# Mutations at a Heavy–Light Antibody Interface with an NAD(P)-Binding Domain-Containing Protein

The target is an NAD(P)-binding domain-containing protein from *Streptococcus*, and the binder is an antibody Fv numbered sequentially along each chain.

Target sequence: MKIKRLIFISSVGSLNEVTQPFSRIALAAFKKLNPGYIEMHQRLVKVIESSDFDYTIIRPGSLINADKIAYSITHRDEPFKGLFVSRKSVADFVVNIIKSPNSYIQENIGLAE

Starting design: VH: EVQLQESGAELMKPGASVKISCKATGYIDDIDLVEWIKQRPGHSLEWIGEIFDADDEIYYNEKVKGKVTFTADASSNTAYMQLSSLTSEDSAVYYCARATIFGYYWGQGTTLTVSS VL: DIELTQSPATLSVTPGDSVSLSCRASQSLGGLYHWYQQKSHESPRLLIKYLLSFLSGIPSRFSGSGSGTDFTLSINSVETEDFGVYFCQQAYADPYTFGGGTKLDIK

In silico complex, binder last:
Amino acid sequence: MKIKRLIFISSVGSLNEVTQPFSRIALAAFKKLNPGYIEMHQRLVKVIESSDFDYTIIRPGSLINADKIAYSITHRDEPFKGLFVSRKSVADFVVNIIKSPNSYIQENIGLAE
Amino acid sequence: EVQLQESGAELMKPGASVKISCKATGYIDDIDLVEWIKQRPGHSLEWIGEIFDADDEIYYNEKVKGKVTFTADASSNTAYMQLSSLTSEDSAVYYCARATIFGYYWGQGTTLTVSS
Amino acid sequence: DIELTQSPATLSVTPGDSVSLSCRASQSLGGLYHWYQQKSHESPRLLIKYLLSFLSGIPSRFSGSGSGTDFTLSINSVETEDFGVYFCQQAYADPYTFGGGTKLDIK
């Protein structure tokens, strides 16, 4: 059985892409409370990006429960933009990929407001 | 509340070295980012670099590489910046700033005067 | 290094006026910037950070806007305590450079 399309939800910080001092502090606090979590995502991202899957990796910021759908996209080689993103915004982005399956092929996308 | 106290003003001769301290009082979490900023009279602020204790990482502005050395003493909550081979270009006010999960704090500044 | 250009260099106003201070970056910052206030003989004070409201005690008359390369700090109804020098700083990539500053003076 061959899987071609993969959508993987990773985490902010999995590319060492957080540069803003307050965001680095927040990420460090998260790492302290969740040992190994970011390291696991760094390893998983490396495996997926080395594959021949038609993957899209999504790196959401800190997830919140809000009705607003609003976000900015950060590309793989950019500093991460934003801090929070609603769960509805992440779901909306995933649904848009499902509706347009050839969008964001082999891309790693940061998602935050 | 966190307060940052820098060492007092320094009058130095060219070629000497100086070590500026930045002591935090009040509650500081283990997660502490210390930045150093230079301001010459009539000039803008210049980022010298930072030490991020949580990751044991030190970053210097390339323009000051070899001029400055950052150290820290966790037991006293004190960060240090040493400047070597002083010239008149090093005459400035030097600020430390510290970011924590609770806020962003600045020292009062240390005035360094290098004069022959 | 990313260059930040602030304008005007000096802005003379009467208390009660509303003003806007401009900062332009040499490349897009994606919103990764800060604004600082520095009064005479004092340390800089963070006014607006890019990412998050944190408890800094910033009066509501201050606001920031802009995107890409152009950023604005606005002060609605300047008070006498607002006079001083304002700096922008990019937080995109080290070295985290500052603009040259805008001096807000009493007219």
């Amino acid at each position: 059985m061959k899987i071609k399309r993969l959508i993987f939800i990773s985490s902010v910080g999995s590319l060492n892409e957080v540069t803003q001092p307050f965001s680095r502090i927040a990420l460090a606090a998260f790492k302290k409370l969740n040992p190994g979590y970011i390291e696991m995502h760094q390893r998983l991202v490396k495996v997926i990006e080395s594959s021949d899957f038609d993957y899209t990796i999504i790196r959401p910021g800190s997830l919140i429960n809000a009705d607003k759908i609003a976000y900015s996209i950060t590309h793989r080689d950019e500093p991460f933009k934003g801090l929070f993103v609603s769960r509805k915004s992440v779901a909306d982005f995933v649904v848009n990929i499902i509706k347009s399956p050839n969008s964001y092929i082999q891309e790693n996308i940061g998602l935050a407001e | 509340e966190v307060q940052l106290q820098e060492s007092g003003a320094e009058l130095m001769k060219p070629g000497a070295s100086v070590k500026i301290s930045c002591k935090a009082t009040g509650y500081i979490d283990d997660i502490d980012l210390v930045e150093w900023i230079k301001q010459r009279p009539g000039h803008s602020l210049e980022w010298i670099g930072e030490i991020f204790d949580a990751d044991d990482e030190i970053y210097y502005n390339e323009k000051v590489k070899g001029k400055v050395t950052f150290t820290a003493d966790a037991s006293s909550n004190t960060a240090y910046m040493q400047l070597s081979s002083l010239t008149s270009e090093d005459s400035a006010v030097y600020y430390c700033a510290r970011a924590t999960i609770f806020g962003y704090y600045w020292g009062q500044g240390t005035t360094l005067t290098v004069s022959s | 290094d990313i260059e930040l250009t602030q304008s005007p260099a000096t802005l003379s106003v009467t208390p009660g006026d509303s003003v806007s201070l401009s900062c332009r970056a040499s490349q897009s910052l994606g919103g990764l910037y800060h604004w600082y206030q520095q009064k005479s003989h004092e340390s800089p004070r963070l006014l607006i950070k890019y990412l998050l409201s944190f408890l800094s005690g910033i009066p509501s008359r201050f606001s920031g806007s802009g995107s890409g390369t152009d950023f604005t700090l606005s002060i609605n109804s300047v008070e006498t305590e607002d006079f001083g020098v304002y700096f922008c700083q990019q937080a995109y990539a080290d070295p985290y450079t500052f603009g040259g500053g805008t001096k807000l003076d009493i007219k």

The structures below are modelled, and every binding effect described is a computational prediction, not a measurement.

## Heavy D29→L

The first step changes D29 in CDR-H1 of the heavy chain, which forms a salt bridge with the target's K32. The neighbouring heavy D30 pairs with the same lysine. D29→L, applied to this binder, is predicted to yield a looser binder of the target, so the starting design remains the best design so far. The model gives no reliable placement for L29, and new contacts cannot be read. A likely reason is charge: leucine cannot pair with a lysine as aspartate does.

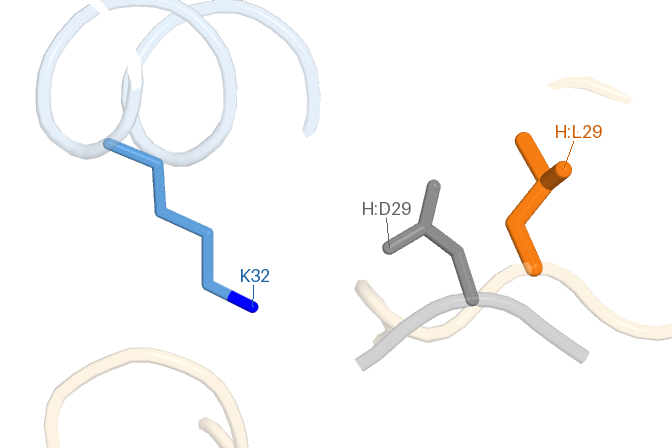
Close-up of heavy D29→L beside target K32, with the old side chain in gray, the new one in orange and the target's residue in blue. Dashes in these pictures mark polar contacts in a single prediction; the description keeps to bonds found in a majority of the models.

## Light F54→Y

F54 lies in CDR-L2 of the light chain and rests against F22 in a target helix. The mutation to tyrosine keeps the ring and adds a hydroxyl. Incorporating F54→Y is expected to reduce affinity, and F54 is retained. The variant's pose is too uncertain to show what Y54 touches. The added polar group may simply suit the greasy surface of F22 less well.

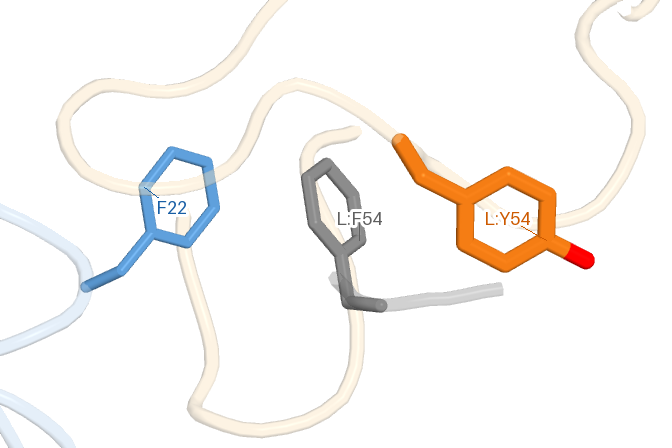
Close-up of light F54→Y near target F22, with the variant laid onto the earlier design's pose.

## Heavy L33→Y, Heavy F52→Y and Light L51→A

Three mutations enter together. Heavy L33, in CDR-H1, touches the target's P21 and I25; heavy F52, in CDR-H2, covers R24, I25 and A28; light L51, in CDR-L2, meets L83 on a target strand. The model says the trio weakens the interface with the target, and all three residues revert. No trustworthy pose is available for the new side chains. Two changes add polarity and the third removes bulk, any of which could hurt a nonpolar contact, but the step cannot say which one matters.

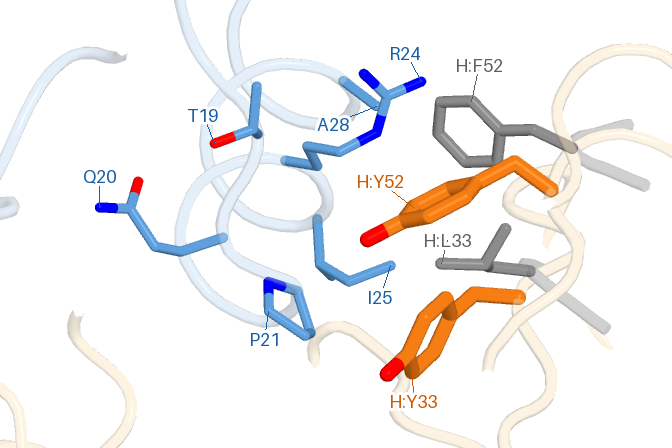
Close-up of heavy F52→Y and heavy L33→Y with target residues T19, Q20, P21, R24, I25 and A28.

## Light Y96→L

Y96, in CDR-L3, makes only slight contact with the target's T19 and R24. Leucine in its place removes both the aromatic ring and the hydroxyl. Within the binder, the Y96→L change is predicted to decrease affinity for the target, and Y96 stays. The new pose is not dependable, and the slight original contacts do not explain the result well. Leucine's inability to hydrogen-bond through its side chain is one possible factor.

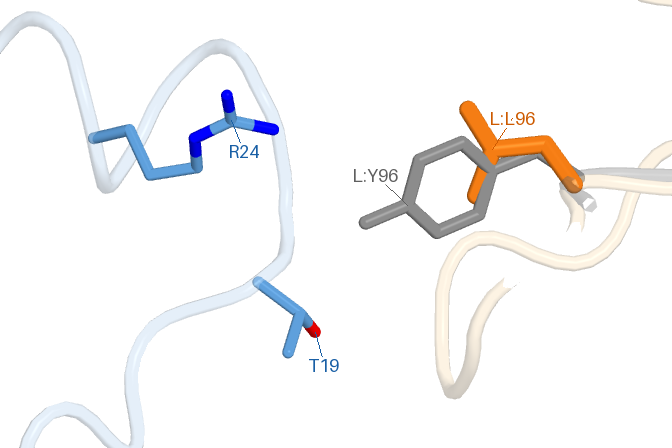
Close-up of light Y96→L with target residues T19 and R24, with the variant laid onto the earlier design's pose.

## Heavy D55→E

D55, in CDR-H2, only grazes the target's K31. Glutamate carries the same charge on a longer side chain. Against the target, the D55→E variant is predicted to perform far better than the best design so far, and it takes over that place. E55 now forms a salt bridge with K31 and lies against A28. Elsewhere, heavy E57 gains a salt bridge with R24 and light Y96 settles against T19, while light H34 loses a hydrogen bond to Q20. The extra length probably lets the acid reach a lysine that aspartate could not engage.

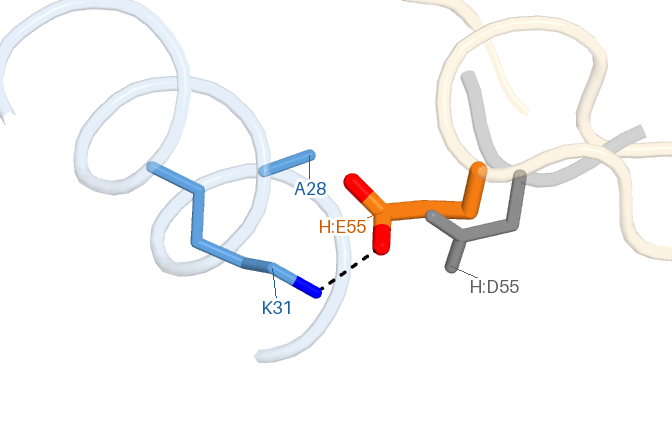
Close-up of heavy D55→E with target residues A28 and K31.

## Heavy L33→I, Light A91→D and Light Y92→L

Heavy L33 now touches P21, R24 and I25. In CDR-L3, light A91 and Y92 each make a backbone hydrogen bond to T19; A91 also contacts Q20, and Y92 lies against P79. This set of mutations is predicted to yield a looser binder than the best design so far, and none is carried forward. I33 keeps all of L33's contacts. D91 loses its bond to T19 but reaches P21, while L92 keeps its own bond and adds K81. Light L32 leaves P79 and light L46 leaves F22, though light Y50 and L52 gain contacts with L83 and F84. With gains and losses mixed, the contacts do not single out a cause.

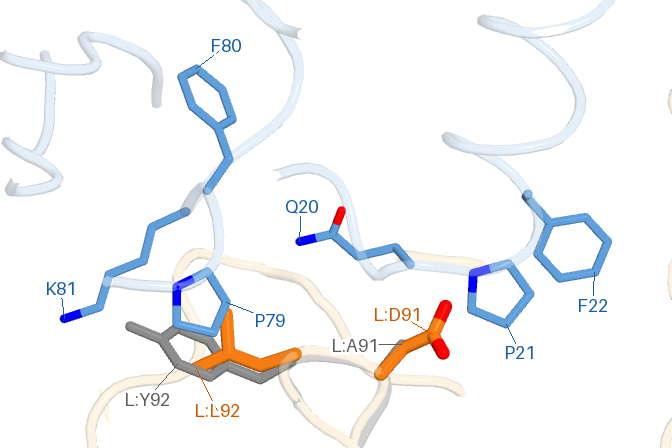
Close-up of light Y92→L and light A91→D with target residues Q20, P21, F22, P79, F80 and K81, with the old binder laid onto the new pose.

## Light A91→D

Here the mutation at light 91 stands alone. A91 offers a backbone hydrogen bond to T19 and a small contact with Q20. Incorporating A91→D is expected to reduce affinity, so alanine stays. D91 touches Q20 and P21 but no longer bonds to T19. Light Y96 exchanges its packing against T19 for a side-chain hydrogen bond to that residue's backbone, and heavy L33 withdraws from R24. In this context, a charged group with no basic partner may not repay the lost bond.

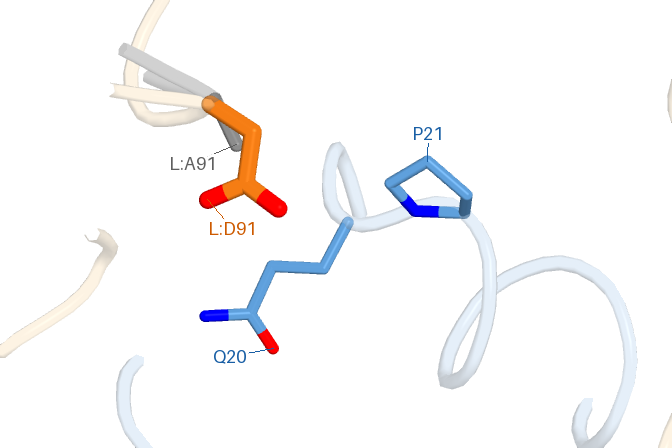
Close-up of light A91→D with target residues Q20 and P21.

## Light Y92→I

Y92 bonds to T19 through its backbone and places its side chain against P79, in a target loop. Isoleucine is nonpolar but has no ring. The model says Y92→I weakens the interface with the target, and the tyrosine is kept. I92 preserves both direct contacts, and light H34 regains a hydrogen bond to Q20; heavy L33 loses R24, however, and light Y96 loses its packing on T19. The contact list explains little here, though a smaller side chain may cover P79 less fully.

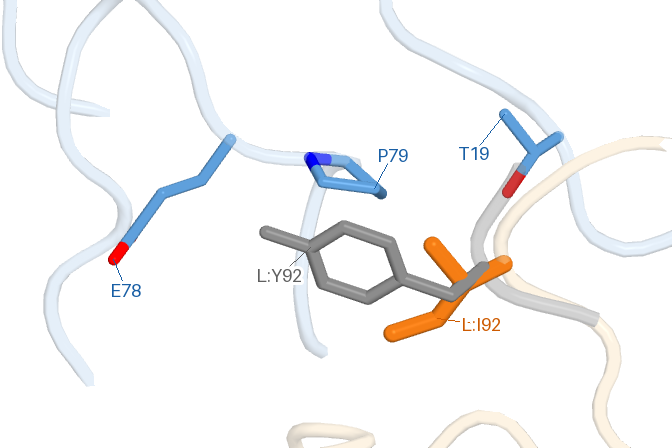
Close-up of light Y92→I with target residues T19, E78 and P79.

## Light Y92→H

The same tyrosine, with the same contacts to T19 and P79, is now replaced by histidine, a smaller and more polar ring. Within the binder, the Y92→H change is predicted to decrease affinity for the target, leaving the best design so far as it was. H92 still meets P79, but the backbone bond to T19 is gone. Light H34 gains contact with Q20, whereas light Y96 no longer rests on T19. The lost hydrogen bond is a plausible contributor.

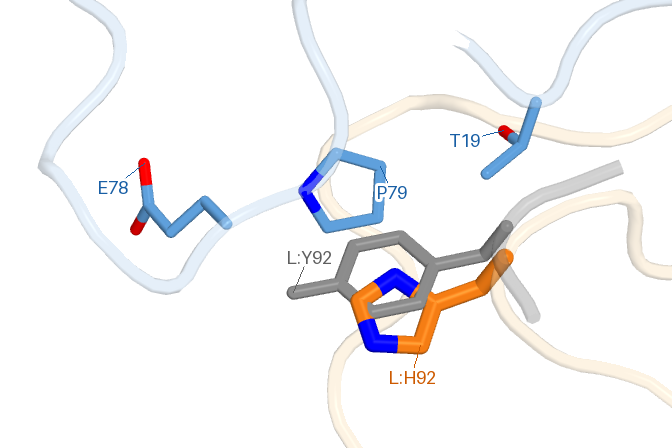
Close-up of light Y92→H with target residues T19, E78 and P79.

## Heavy L33→I, Light L32→F and Light A91→D

Heavy L33 contacts P21, R24 and I25; light L32, in CDR-L1, touches Q20 and P79; light A91 bonds to T19 through its backbone and contacts Q20. Against the target, the variant with all three mutations is predicted to perform better than the best design so far, and all three are carried forward. I33 keeps its predecessor's contacts, F32 reaches Q20, G82 and L83, and D91 hydrogen-bonds to Q20 while touching P21. Heavy I101 gains F22 and A26, and light G30 forms a backbone-to-backbone hydrogen bond with G82, although heavy Y104, light H34 and light L46 all leave F22. The larger aromatic ring at light 32 may help, but the gain belongs to the set.

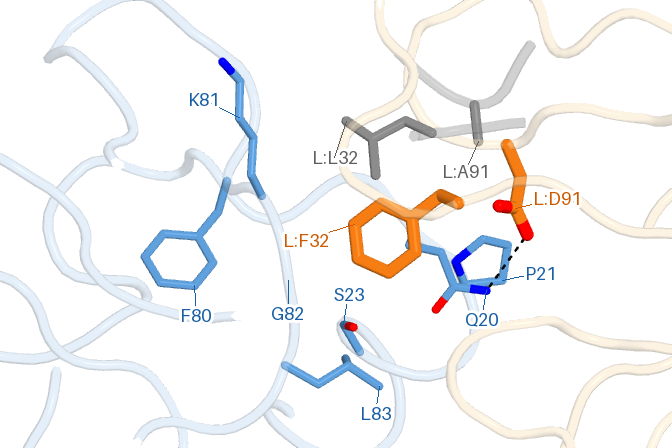
Close-up of light L32→F and light A91→D with target residues Q20, P21, S23, F80, K81, G82 and L83.

## Light L29→V, Light G30→S and Light Y33→L

All three mutations fall in CDR-L1. L29 and Y33 have no lasting contact with the target, while G30 shares a backbone-to-backbone hydrogen bond with G82. Together, the mutations are predicted to yield a looser binder of the target, and none is kept. S30 comes only marginally near K81 and the bond to G82 disappears. Light F32 also loses G82 and L83, and heavy I101 loses F22. The missing backbone bond may contribute, though this step does not isolate it.

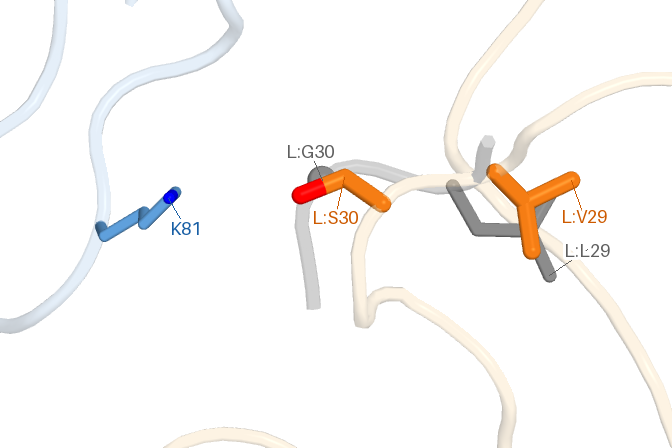
Close-up of light G30→S and light L29→V with target residue K81, with the old binder laid onto the new pose.

## Heavy E50→D, Heavy E55→Y and Light Y96→N

Both heavy residues are in CDR-H2: E50 forms a salt bridge with R24, and E55 pairs with K31 and contacts A28. Light Y96 now uses its side chain to hydrogen-bond to the backbone of T19 and to R24, and it also touches P21. Incorporating these mutations is expected to reduce affinity by a large margin, so all three are dropped. D50 keeps its salt bridge, Y55 keeps only A28, and N96 retains just faint contact with Q20 and P21. The binder also sits differently on the target, with heavy I101 leaving F22 and A26. Uncharged tyrosine cannot replace the salt bridge to K31, a likely part of the combined loss.

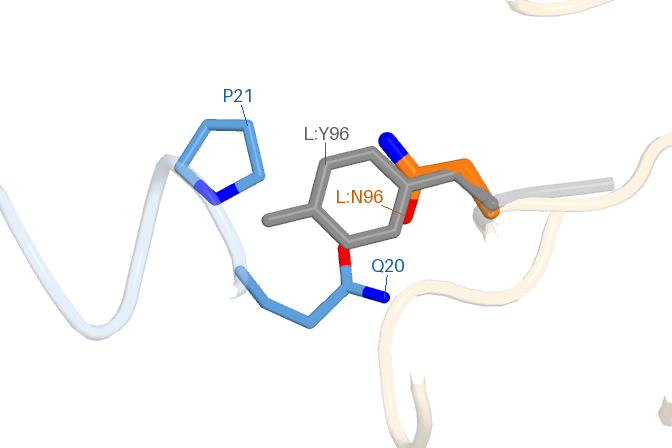
Close-up of light Y96→N with target residues Q20 and P21, with the old binder laid onto the new pose.

## Heavy D30→T, Light L55→W and Light Y96→F

Heavy D30 forms a salt bridge with K32, light L55 rests on F22, and light Y96 has the hydrogen bonds to T19 and R24 along with its contact to P21. The model says this combination weakens the interface with the target, and the best design so far is unchanged. T30 and W55 hold no lasting target contact, and F96 keeps only P21. Light F32 gains K81. Losing an acid and a hydroxyl removes polar partners, which may explain part of the result without separating the three mutations.

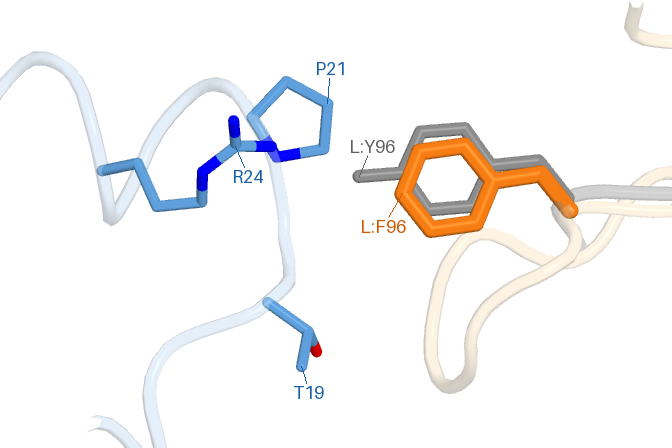
Close-up of light Y96→F with target residues T19, P21 and R24.

## Heavy I31→L, Heavy A99→L and Light D94→P

Heavy I31, in CDR-H1, touches I25 and A29. Heavy A99, in CDR-H3, has slight contact with P21 and I25, and light D94, in CDR-L3, has no lasting contact. Within the binder, these three changes together are predicted to increase affinity for the target, and all are carried forward. L31 covers A28, A29 and K32; L99 reaches P21, F22 and I25; P94 meets T19. Light Y92 adds a backbone hydrogen bond to Q20, while D91 loses its contacts with that residue. More nonpolar surface against the helices is a reasonable explanation for the set.

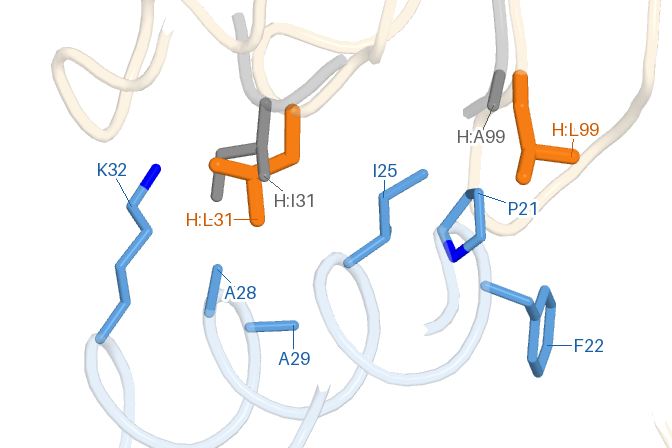
Close-up of heavy I31→L and heavy A99→L with target residues P21, F22, I25, A28, A29 and K32.

## Light G30→S

The mutation at light 30 now comes alone, again at the glycine whose backbone bonds to that of G82. Against the target, the G30→S variant is predicted to perform worse than the best design so far, and glycine remains. S30 contacts K81, but the backbone bond is lost and light L51 moves off G82. The new contact probably does not compensate for that bond.

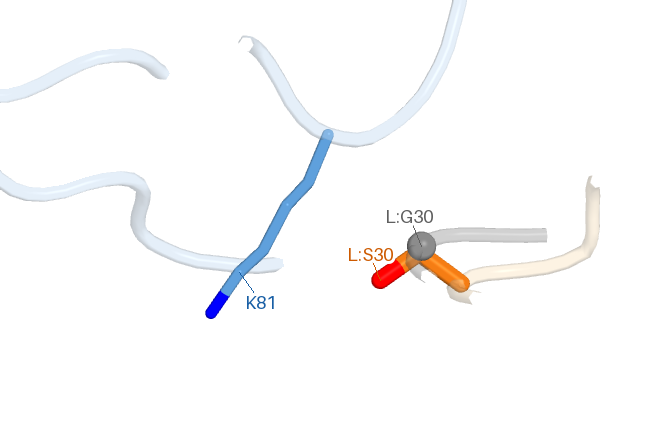
Close-up of light G30→S with target residue K81.

## Heavy I101→L, Light G31→I and Light Y92→L

Heavy I101, in CDR-H3, touches F22, and light G31 has no lasting target contact. Light Y92 makes backbone hydrogen bonds to T19 and Q20, a side-chain hydrogen bond to the backbone of P79, and contacts with P79 and K81. Applied together, these mutations are predicted to yield a binder about equivalent to the best design so far, which therefore stays in place. L101 adds I25 and A26, while I31 lies only at the edge of G82 and E113. L92 keeps the backbone bonds but loses the side-chain one, and light G30 loses its bond to G82. Added nonpolar contact and lost hydrogen bonds may roughly cancel.

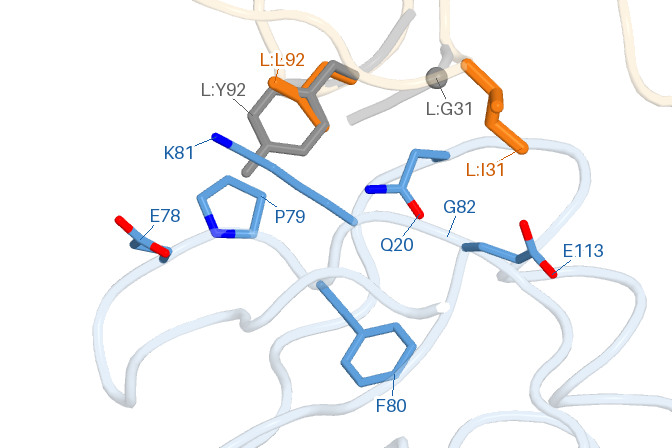
Close-up of light Y92→L and light G31→I with target residues Q20, E78, P79, F80, K81, G82 and E113.

## The Overall Best Design

The overall best design carries heavy I31→L, L33→I, D55→E and A99→L, with light L32→F, A91→D and D94→P. It is predicted to bind far better than the starting design.

Final design: VH: EVQLQESGAELMKPGASVKISCKATGYIDDLDIVEWIKQRPGHSLEWIGEIFDAEDEIYYNEKVKGKVTFTADASSNTAYMQLSSLTSEDSAVYYCARLTIFGYYWGQGTTLTVSS VL: DIELTQSPATLSVTPGDSVSLSCRASQSLGGFYHWYQQKSHESPRLLIKYLLSFLSGIPSRFSGSGSGTDFTLSINSVETEDFGVYFCQQDYAPPYTFGGGTKLDIK

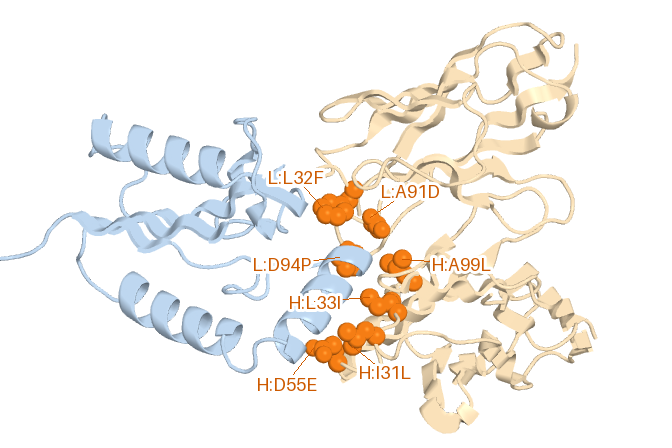
The whole final complex, with the target in pale blue, the binder in pale orange and the side chains that differ from the start as orange spheres.

## What This Target Wants from a Binder

The predictions favor acids on the heavy chain facing the target's basic R24, K31 and K32. Length matters at heavy 55, where glutamate alone brings a large predicted gain over aspartate. E50 and E57 pair with R24 in the final model. Replacing D29 with leucine is unfavorable by itself; the case for D30 is less certain, because its mutation came with others.

Between these charges, the helix surface around P21, F22, I25, A28 and A29 favors nonpolar side chains. Heavy L31, I33, F52, L99 and I101 fill this role, although the gains at 31, 33 and 99 came in groups. Leucine at heavy 101 also appears tolerable, within a mixed set.

On the light chain, G30 is best left as glycine: serine is unfavorable alone and in company. Tyrosine is the safest choice at 92, since isoleucine and histidine each lower the prediction, while leucine gives mixed results in combinations. Tyrosine also looks best at 96, where its side chain can hydrogen-bond; leucine fails alone, and asparagine and phenylalanine fail only within groups. Phenylalanine at 32 and proline at 94 belong to favorable sets, without separate proof. Aspartate at 91 depends on context, being unfavorable alone yet part of a favorable set.

The predictions therefore advise against removing acids that face the basic residues, or trading away backbone hydrogen bonds for a marginal side-chain contact.